Designing a helical minibinder for an Aspergillus 2EXR domain protein

This site asks a binder to cover a patch of alanine, leucine and tyrosine side chains while also satisfying the arginines and acidic residues around it. The target is a 2EXR domain-containing protein from Aspergillus, possibly just one domain of it.

Target sequence: MSYFHYFPSLPAEIRLQIWNLSLPASRVIRITCDRGIKPNSRRYARGFRANHPNPVQLQVNREAREEALREFVPYFRTEVSPHACIYLAPERDTVRLGEAVLAYLGEAERHALQRMIIEVNDYLLFETYGLESLWCMQRLKEVDLIVSQTPVASYHRRDIVEVIRDAFQEYVRNHPQWQIPHVRMVSALGKQMGSFTIDPAEMDTVQPSVLFDGHAG

Starting binder, 71 residues: MNVKDYAENIGDRVDMMIFKHPDDSDDALERFLSNYVRRFSGMNGFSPEEYREFKRKALAMFREMRGENRR

Backbone model:
């Protein structure tokens, strides 16, 4: 017990190091979204929920709170719940969400998130709407796609990694300012399926015949 | 994956489509949804019976959501 009553007498630099080391390490935070319908019949995000509590250091004392706030910033506020937020450290944390929730991200989240895990249960919807949500995320560096779907049709059978890569390439062609994150694809059972990035130099070459190759897959 | 498992989430899919295209006409959205249903069914190997069931449920959900919003 005597060890802890010496904490206030430590040099400030040492106290701040202790607070910093006590902050949550890199986390995977699963976000869900409660959705509603406005009087004008448009859909909206009523609120978001996380599977982890906010860092306790935010409520310990002023010194601990100030150190935590250097890295942990409030996100996921909504108009109907402006005081409810989820504190994230974009430099450390990974946000995990379903593809349907991705569409409901706000501008603050789209501009700050660096790492995501996206549960892709329907790659056609991901191709159509997921990429639209991702291309404006300027700080996004890494995306893991958990893919539970595999094409079956024999003459249209394609490696799902190639299908998703082709979709990213097509989107980059139409949005050349977009810096693609590193994409990893993982099966629902956790097996690595493949990974890719998009090299801008490769975008200037003739596209591989993968789209017209009937024996892929 | 079978039609029953996928149909449990059809509302989320229709919801996202409406959310992303709030100004599209009902005819345009219905055509898009029908094409999506056809492509998704083919890729998942639905039998003709499963395809018809999935299509019926998807269009019914779409019409319900749009019909309630057109007052």
């Amino acid at each position: 017990m005597s060890y802890f009553h010496y904490f206030p007498s430590l040099p400030a630099e040492i106290r701040l190091q202790i607070w910093n080391l006590s902050l949550p390490a890199s986390r995977v935070i699963r976000i869900t979204c409660d959705r509603g319908i406005k009087p004008n019949s448009r859909r909206y995000a009523r609120g978001f929920r996380a599977n982890h509590p906010n860092p306790v250091q935010l409520q310990v004392n002023r010194e601990a709170r100030e150190e935590a706030l250097r890295e942990f910033v409030p996100y996921f506020r909504t108009e109907v719940s402006p005081h409810a937020c989820i504190y994230l450290a974009p430099e450390r944390d990974t946000v995990r969400l379903g593809e349907a929730v991705l569409a409901y991200l706000g501008e603050a989240e789209r501009h700050a998130l660096q790492r995501m895990i996206i549960e892709v249960n329907d790659y056609l919807l991901f191709e159509t709407y997921g990429l639209e949500s991702l291309w404006c995320m300027q700080r996004l560096k890494e995306v893991d796609l958990i893919v539970s779907q595999t094409p079956v049709a024999s003459y249209h059978r394609r490696d799902i990694v190639e299908v998703i890569r082709d979709a990213f390439q097509e989107y980059v062609r139409n949005h050349p300012q977009w810096q693609i994150p590193h994409v990893r694809m993982v099966s629902a059972l956790g097996k690595q399926m493949g990974s890719f990035t998009i090299d801008p130099a490769e975008m200037d070459t003739v596209q591989p015949s993968v789209l017209f190759d009937g024996h892929a897959g | 994956m079978n039609v029953k498992d996928y149909a449990e989430n059809i509302g989320d899919r229709v919801d996202m489509m409406i959310f992303k295209h709030p100004d599209d006409s009902d005819d345009a959205l219905e055509r898009f949804l029908s094409n999506y249903v056809r492509r998704f069914s083919g890729m998942n190997g639905f039998s003709p019976e499963e395809y018809r069931e999935f299509k019926r449920k998807a269009l019914a959900m779409f019409r319900e959501m749009r019909g309630e919003n057109r007052r």

All the structures here are computed, and every verdict on binding comes from a prediction about the interface, with nothing measured.

The binder's first helix crosses target A100, A103, L125 and Y129, and its second lies against target D122, Y123 and L124. Each mutant is made from the parent, meaning the best design so far.

1. K20R. In the first helix, binder K20 rests on target Y129 and forms a salt bridge with target E132. Predicted affinity is about the same, so the parent stays. Arginine keeps both interactions and lies more closely against E132, which suggests that either long, positive side chain serves here.

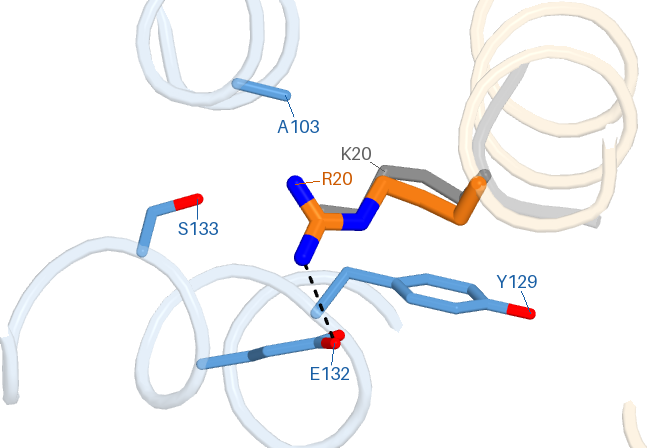
K20R near target Y129 and E132, with the old side chain gray, the new one orange and target residues blue. Dashes in these pictures mark polar contacts in a single prediction; the discussion ignores those that don't recur across predictions.

2. M17L and K20E. Both original residues lean on target Y129, and the lysine also pairs with target E132. Computed binding goes down, and the mutations are dropped. No reliable bound structure emerges. Placing a negative charge beside E132 is a plausible cause, although the leucine could also contribute.

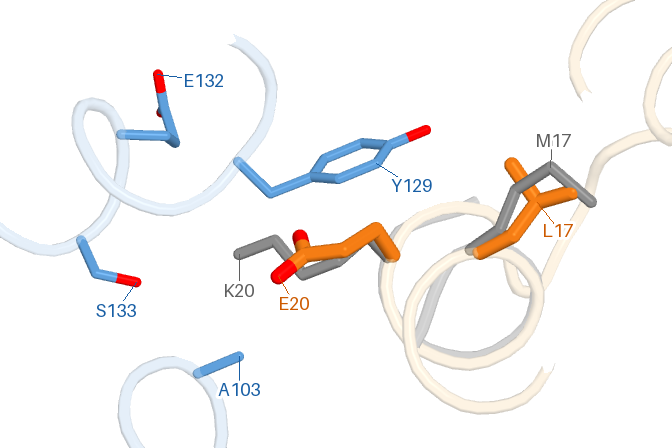
K20E and M17L beside target Y129 and E132.

3. R13K and F40K. Binder R13, in the first helix, pairs with target D122 and touches L125, while binder F40, in the second, covers target D122, L124 and Q149. This mutant is expected to bind about as well as the parent and is not kept. Both lysines form salt bridges with D122; K13 also reaches target E99, and K40 hydrogen bonds to Q149. These gains may offset the loss of the ring's packing and of a hydrogen bond from binder H21 to target Y129.

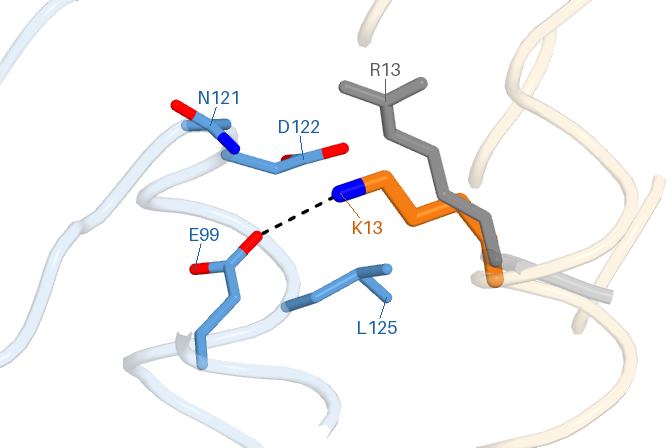
R13K among target E99, D122 and L125.

4. M17Y. The methionine lies against target Y129. Computed binding hardly moves, and the parent is retained. The new tyrosine only grazes Y129, so close packing from this position appears dispensable.

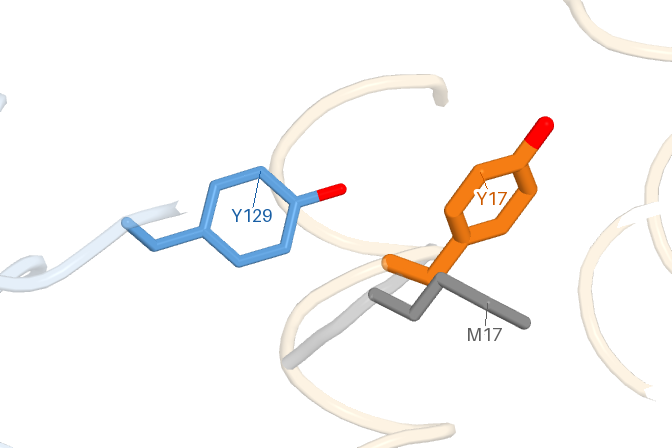
M17Y next to target Y129.

5. K20A. This removes the side chain that spans target Y129 and E132. Predicted affinity is lower, so the lysine stays. The complex cannot be modelled with confidence, but with arginine tolerated and alanine not, position 20 probably needs reach, positive charge or both.

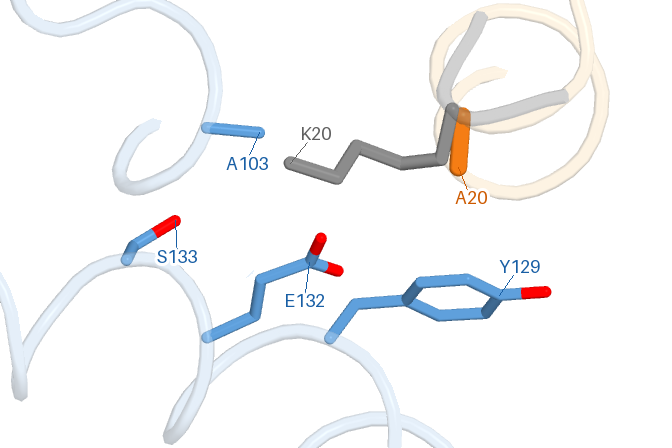
K20A with target A103, Y129 and E132.

6. M17P and R39A. Binder M17 contacts target Y129, and binder R39, in the second helix, contacts target L124. The mutant is expected to be a weaker binder and is discarded. Its placement on the target is uncertain. Proline may disrupt the first helix because it lacks a backbone NH, and alanine may give up packing on L124, but the effects cannot be separated.

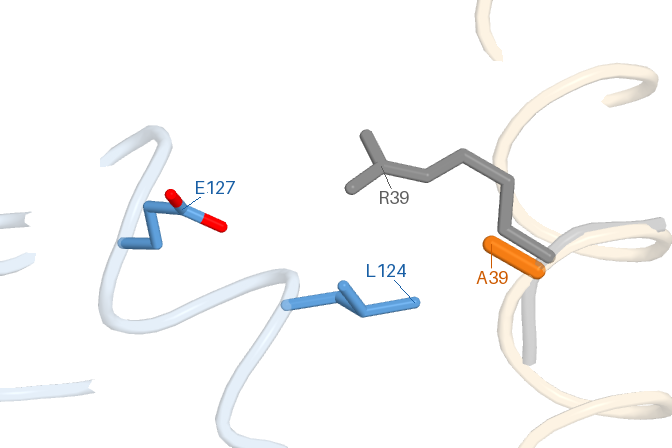
R39A overlaid on the parent's pose, near target L124 and E127.

7. R13E and D15E. Binder R13 pairs with target D122. Binder D15, also in the first helix, bridges target R35 and R43 and hydrogen bonds to target Y104. Computed binding goes down, and neither mutation is kept. There is no trustworthy structure to inspect. Charge reversal beside D122 is one suspect, and a longer acid may also fit less well at position 15.

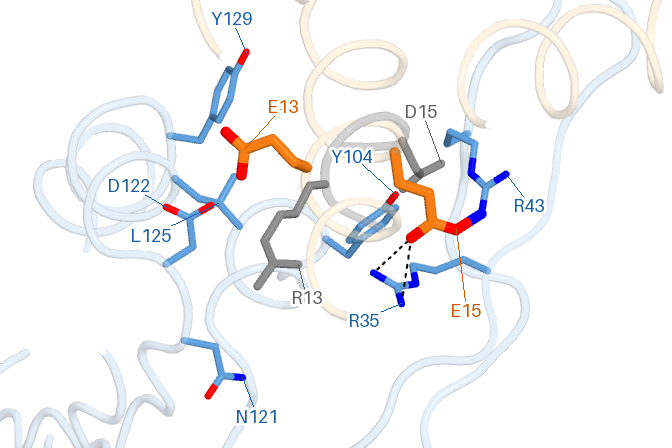
D15E and R13E with target R35, R43, Y104 and D122.

8. G42E and M43F. In the second helix, G42 just brushes target A153, and M43 sits on target Y123 and L124. Predicted affinity is higher, and this becomes the parent. E42 makes only marginal contact with target Y155. F43 nestles against target Y123 and loop residues Q149, T150, P151 and Y155, and its backbone hydrogen bonds to that of target V152. Binder R39 also gains a salt bridge to target E127. Engaging the loop may help, but neither mutation can be credited alone.

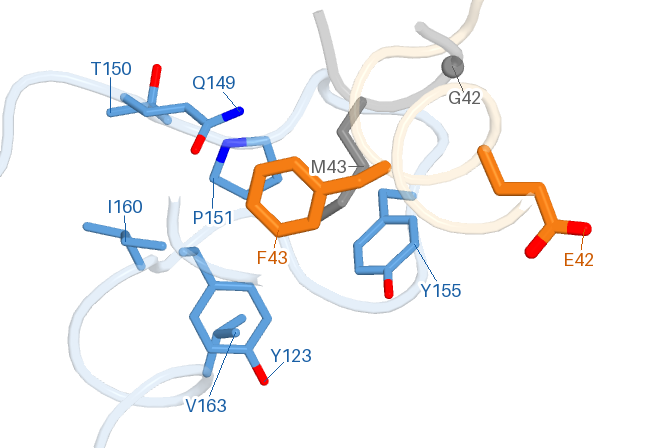
M43F and G42E by target Y123, Q149, P151 and Y155.

9. D15F and R39K. Binder D15 holds target R35, R43 and Y104, while binder R39 meets target L124 and E127. Predicted affinity is far lower, and the parent stands. No dependable binding geometry is found. Lysine preserves the charge at 39, so the likelier problem is a bulky, uncharged ring replacing the acid between two arginines.

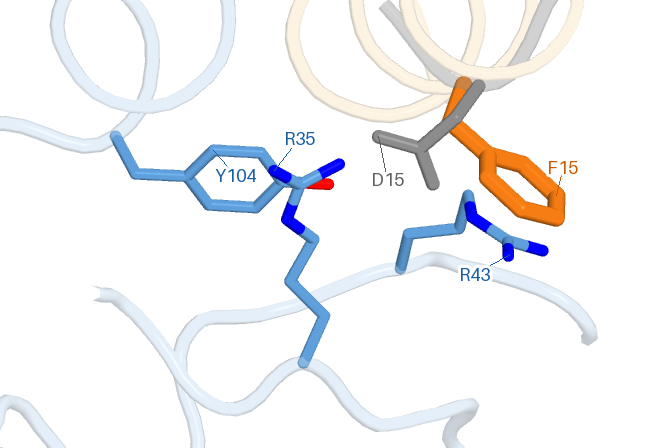
D15F superimposed on the parent's pose, with target R35, R43 and Y104.

10. Y6F and F43M. Binder Y6, early in the first helix, now scarcely reaches target Q149, and binder F43 lies against target Y123 and the loop around P151. Computed binding is essentially unchanged, so neither is adopted. F6 presses against Q149, while M43 leaves the loop and returns to target Y123 and L124. Either F6 compensates, or the ring at 43 matters less than its contacts suggest.

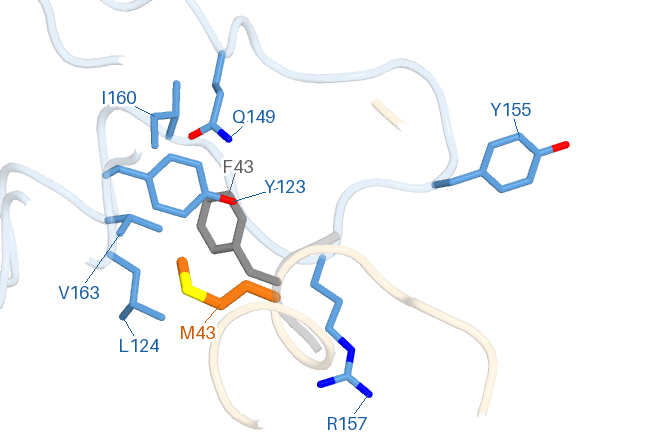
F43M among target Y123, L124, Q149 and Y155.

11. M16V. This first-helix methionine sits in the patch formed by target A100, A103, L125 and Y129. The mutant is expected to be a much stronger binder and takes over as parent. Valine touches the same residues, and binder D12 now also meets A100. That small change in contacts does not explain so large a gain. Possibly the compact side chain lets the helix settle better, with less flexibility to lose on binding.

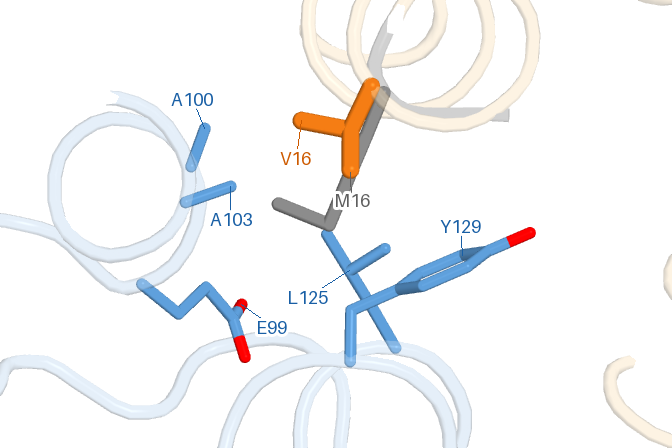
M16V facing target A100, A103, L125 and Y129.

12. F43M and N69A. Binder F43 contacts target Y123 and the P151 loop, and binder N69, in the third helix, rests on target I37 and S41. Predicted affinity holds about level, and the parent is unchanged. M43 loses the backbone hydrogen bond but touches target Y123, L124 and H156. A69 keeps the asparagine's partners, and binder D15 adds packing against target R35. Methionine again looks workable at 43, at least alongside another mutation.

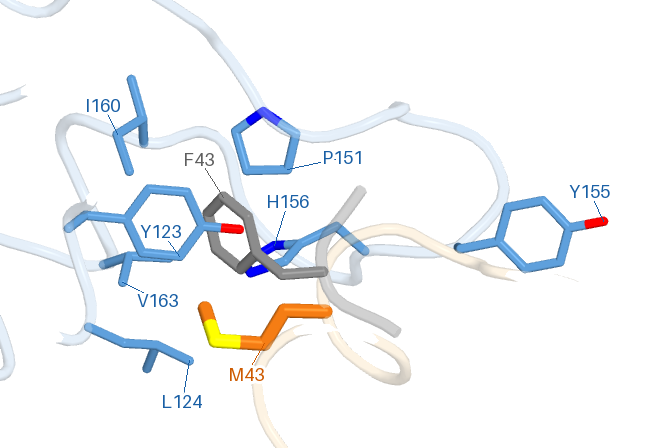
F43M near target Y123, L124, P151 and H156.

13. D15E and F40Y. In this parent, D15 pairs with target R43 and hydrogen bonds to target Y104, while F40 covers target D122 and L124. Computed binding goes down, so both are set aside. Y40 keeps the same neighbours. E15 still bonds to Y104 but switches its salt bridge to target R35, and target A103 now contacts binder F19 in place of V16. The longer acid may nudge the helix, though the added hydroxyl at 40 could carry its own cost.

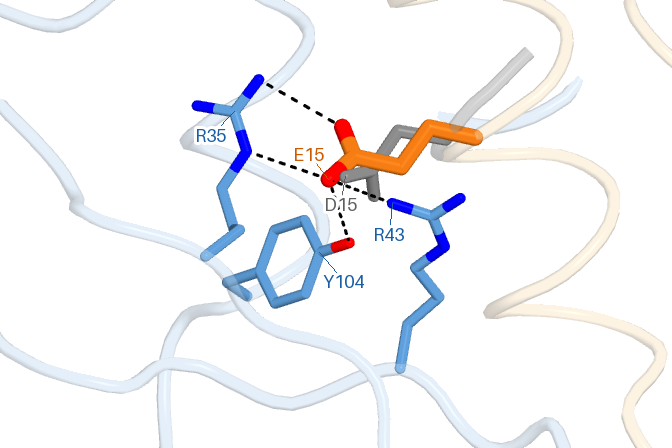
D15E among target R35, R43 and Y104.

14. M17G and F43R. Binder M17 now only skims target Y129, whereas binder F43 is lodged against target Y123 and the P151 loop. Computed binding goes down sharply, and the mutant is rejected. The bound arrangement is too uncertain to interpret. Glycine may destabilize the first helix, and arginine may be costly to bury among rings and a proline.

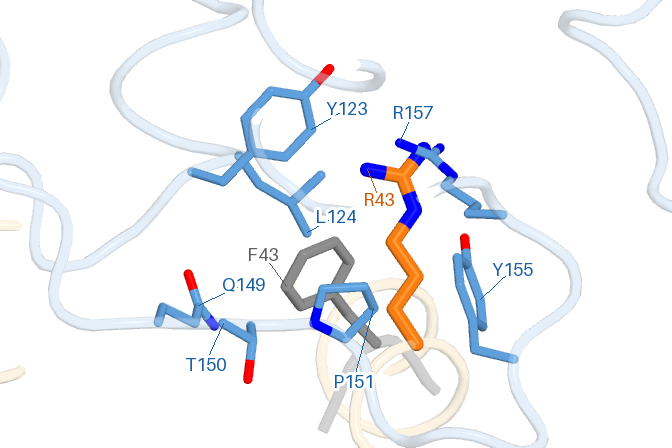
F43R placed on the parent's pose, beside target Y123, P151 and Y155.

15. F19R. Near the end of the first helix, F19 lies against target R43 and Y104. Predicted affinity shows little change, and phenylalanine stays. Arginine preserves that packing, touches target A103 and hydrogen bonds to the backbones of R43 and A103. Binder K20 gains contacts with target A103 and S133, while binder V16 loses A103. The new hydrogen bonds may only repay the cost of partly burying a charge near another arginine.

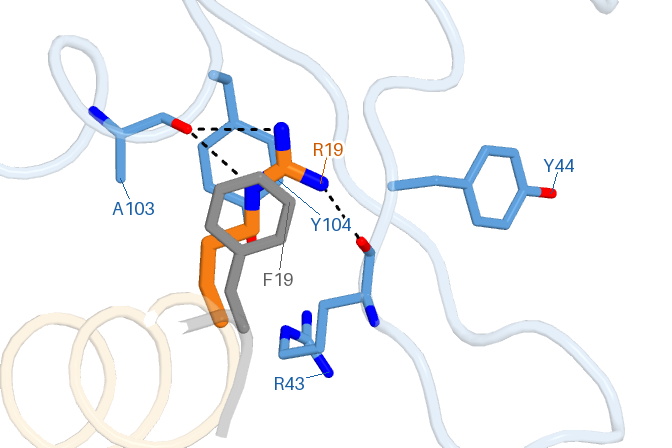
F19R alongside target R43, A103 and Y104.

16. M17Q and N69A. Binder M17 makes glancing contact with target Y129, and binder N69 sits on target I37 and S41. Predicted affinity is higher, and both mutations are carried forward. Q17 and A69 have much the same contacts as before. Elsewhere, binder N9 gains a hydrogen bond to the backbone of target N121, and binder D15 adds packing on target R35. A small shift in how the binder sits could be responsible, but neither mutation is tested alone.

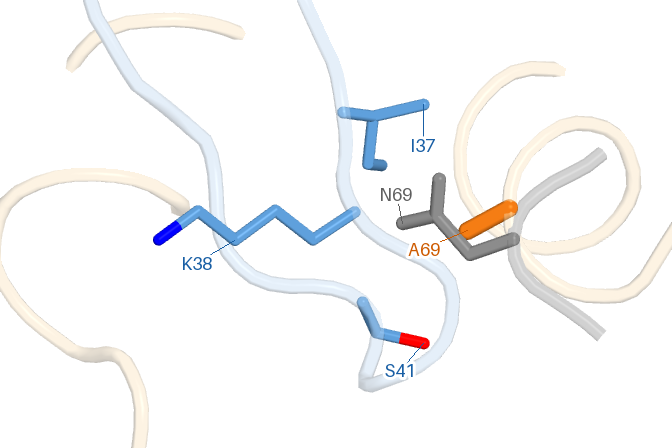
N69A next to target I37, K38 and S41.

The best design overall is mutant 16, which carries M16V, M17Q, G42E, M43F and N69A. Its predicted affinity is far higher than that of the starting binder, and its interface is modelled with confidence.

Final sequence: MNVKDYAENIGDRVDVQIFKHPDDSDDALERFLSNYVRRFSEFNGFSPEEYREFKRKALAMFREMRGEARR

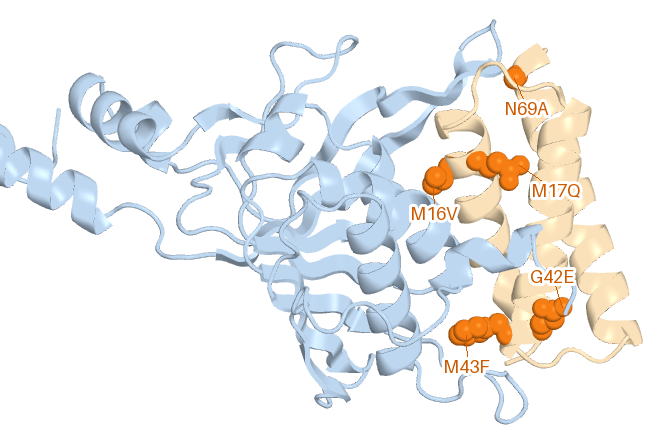
The final complex, with the target pale blue, the binder pale orange and the side chains that differ from the start as orange spheres.

For this target, the predictions favor a compact hydrophobic residue flanked by matched charges. The clearest preference is for valine over methionine at binder position 16, facing target A100, A103, L125 and Y129. Around it, they favor aspartate at 15 for target R35, R43 and Y104, lysine or arginine at 20 for target Y129 and E132, and a positive residue at 13 for target D122. The evidence for 13 and 15 comes only from paired mutations.

On the second helix, binder Y36, R39 and F40 cover target L124, with R39 also pairing with target E127. Phenylalanine at 43 reaches the target's P151 loop, although methionine appears acceptable. Position 19 takes phenylalanine or arginine, 17 tolerates tyrosine or glutamine, and alanine suffices at 69.

The predictions disfavor alanine at 20 and, with the caution due to paired mutations, acids at 13 or 20, larger side chains at 15, proline or glycine at 17, and arginine at 43. Extra contacts alone are a poor guide, since several mutants gain them with no rise in predicted affinity.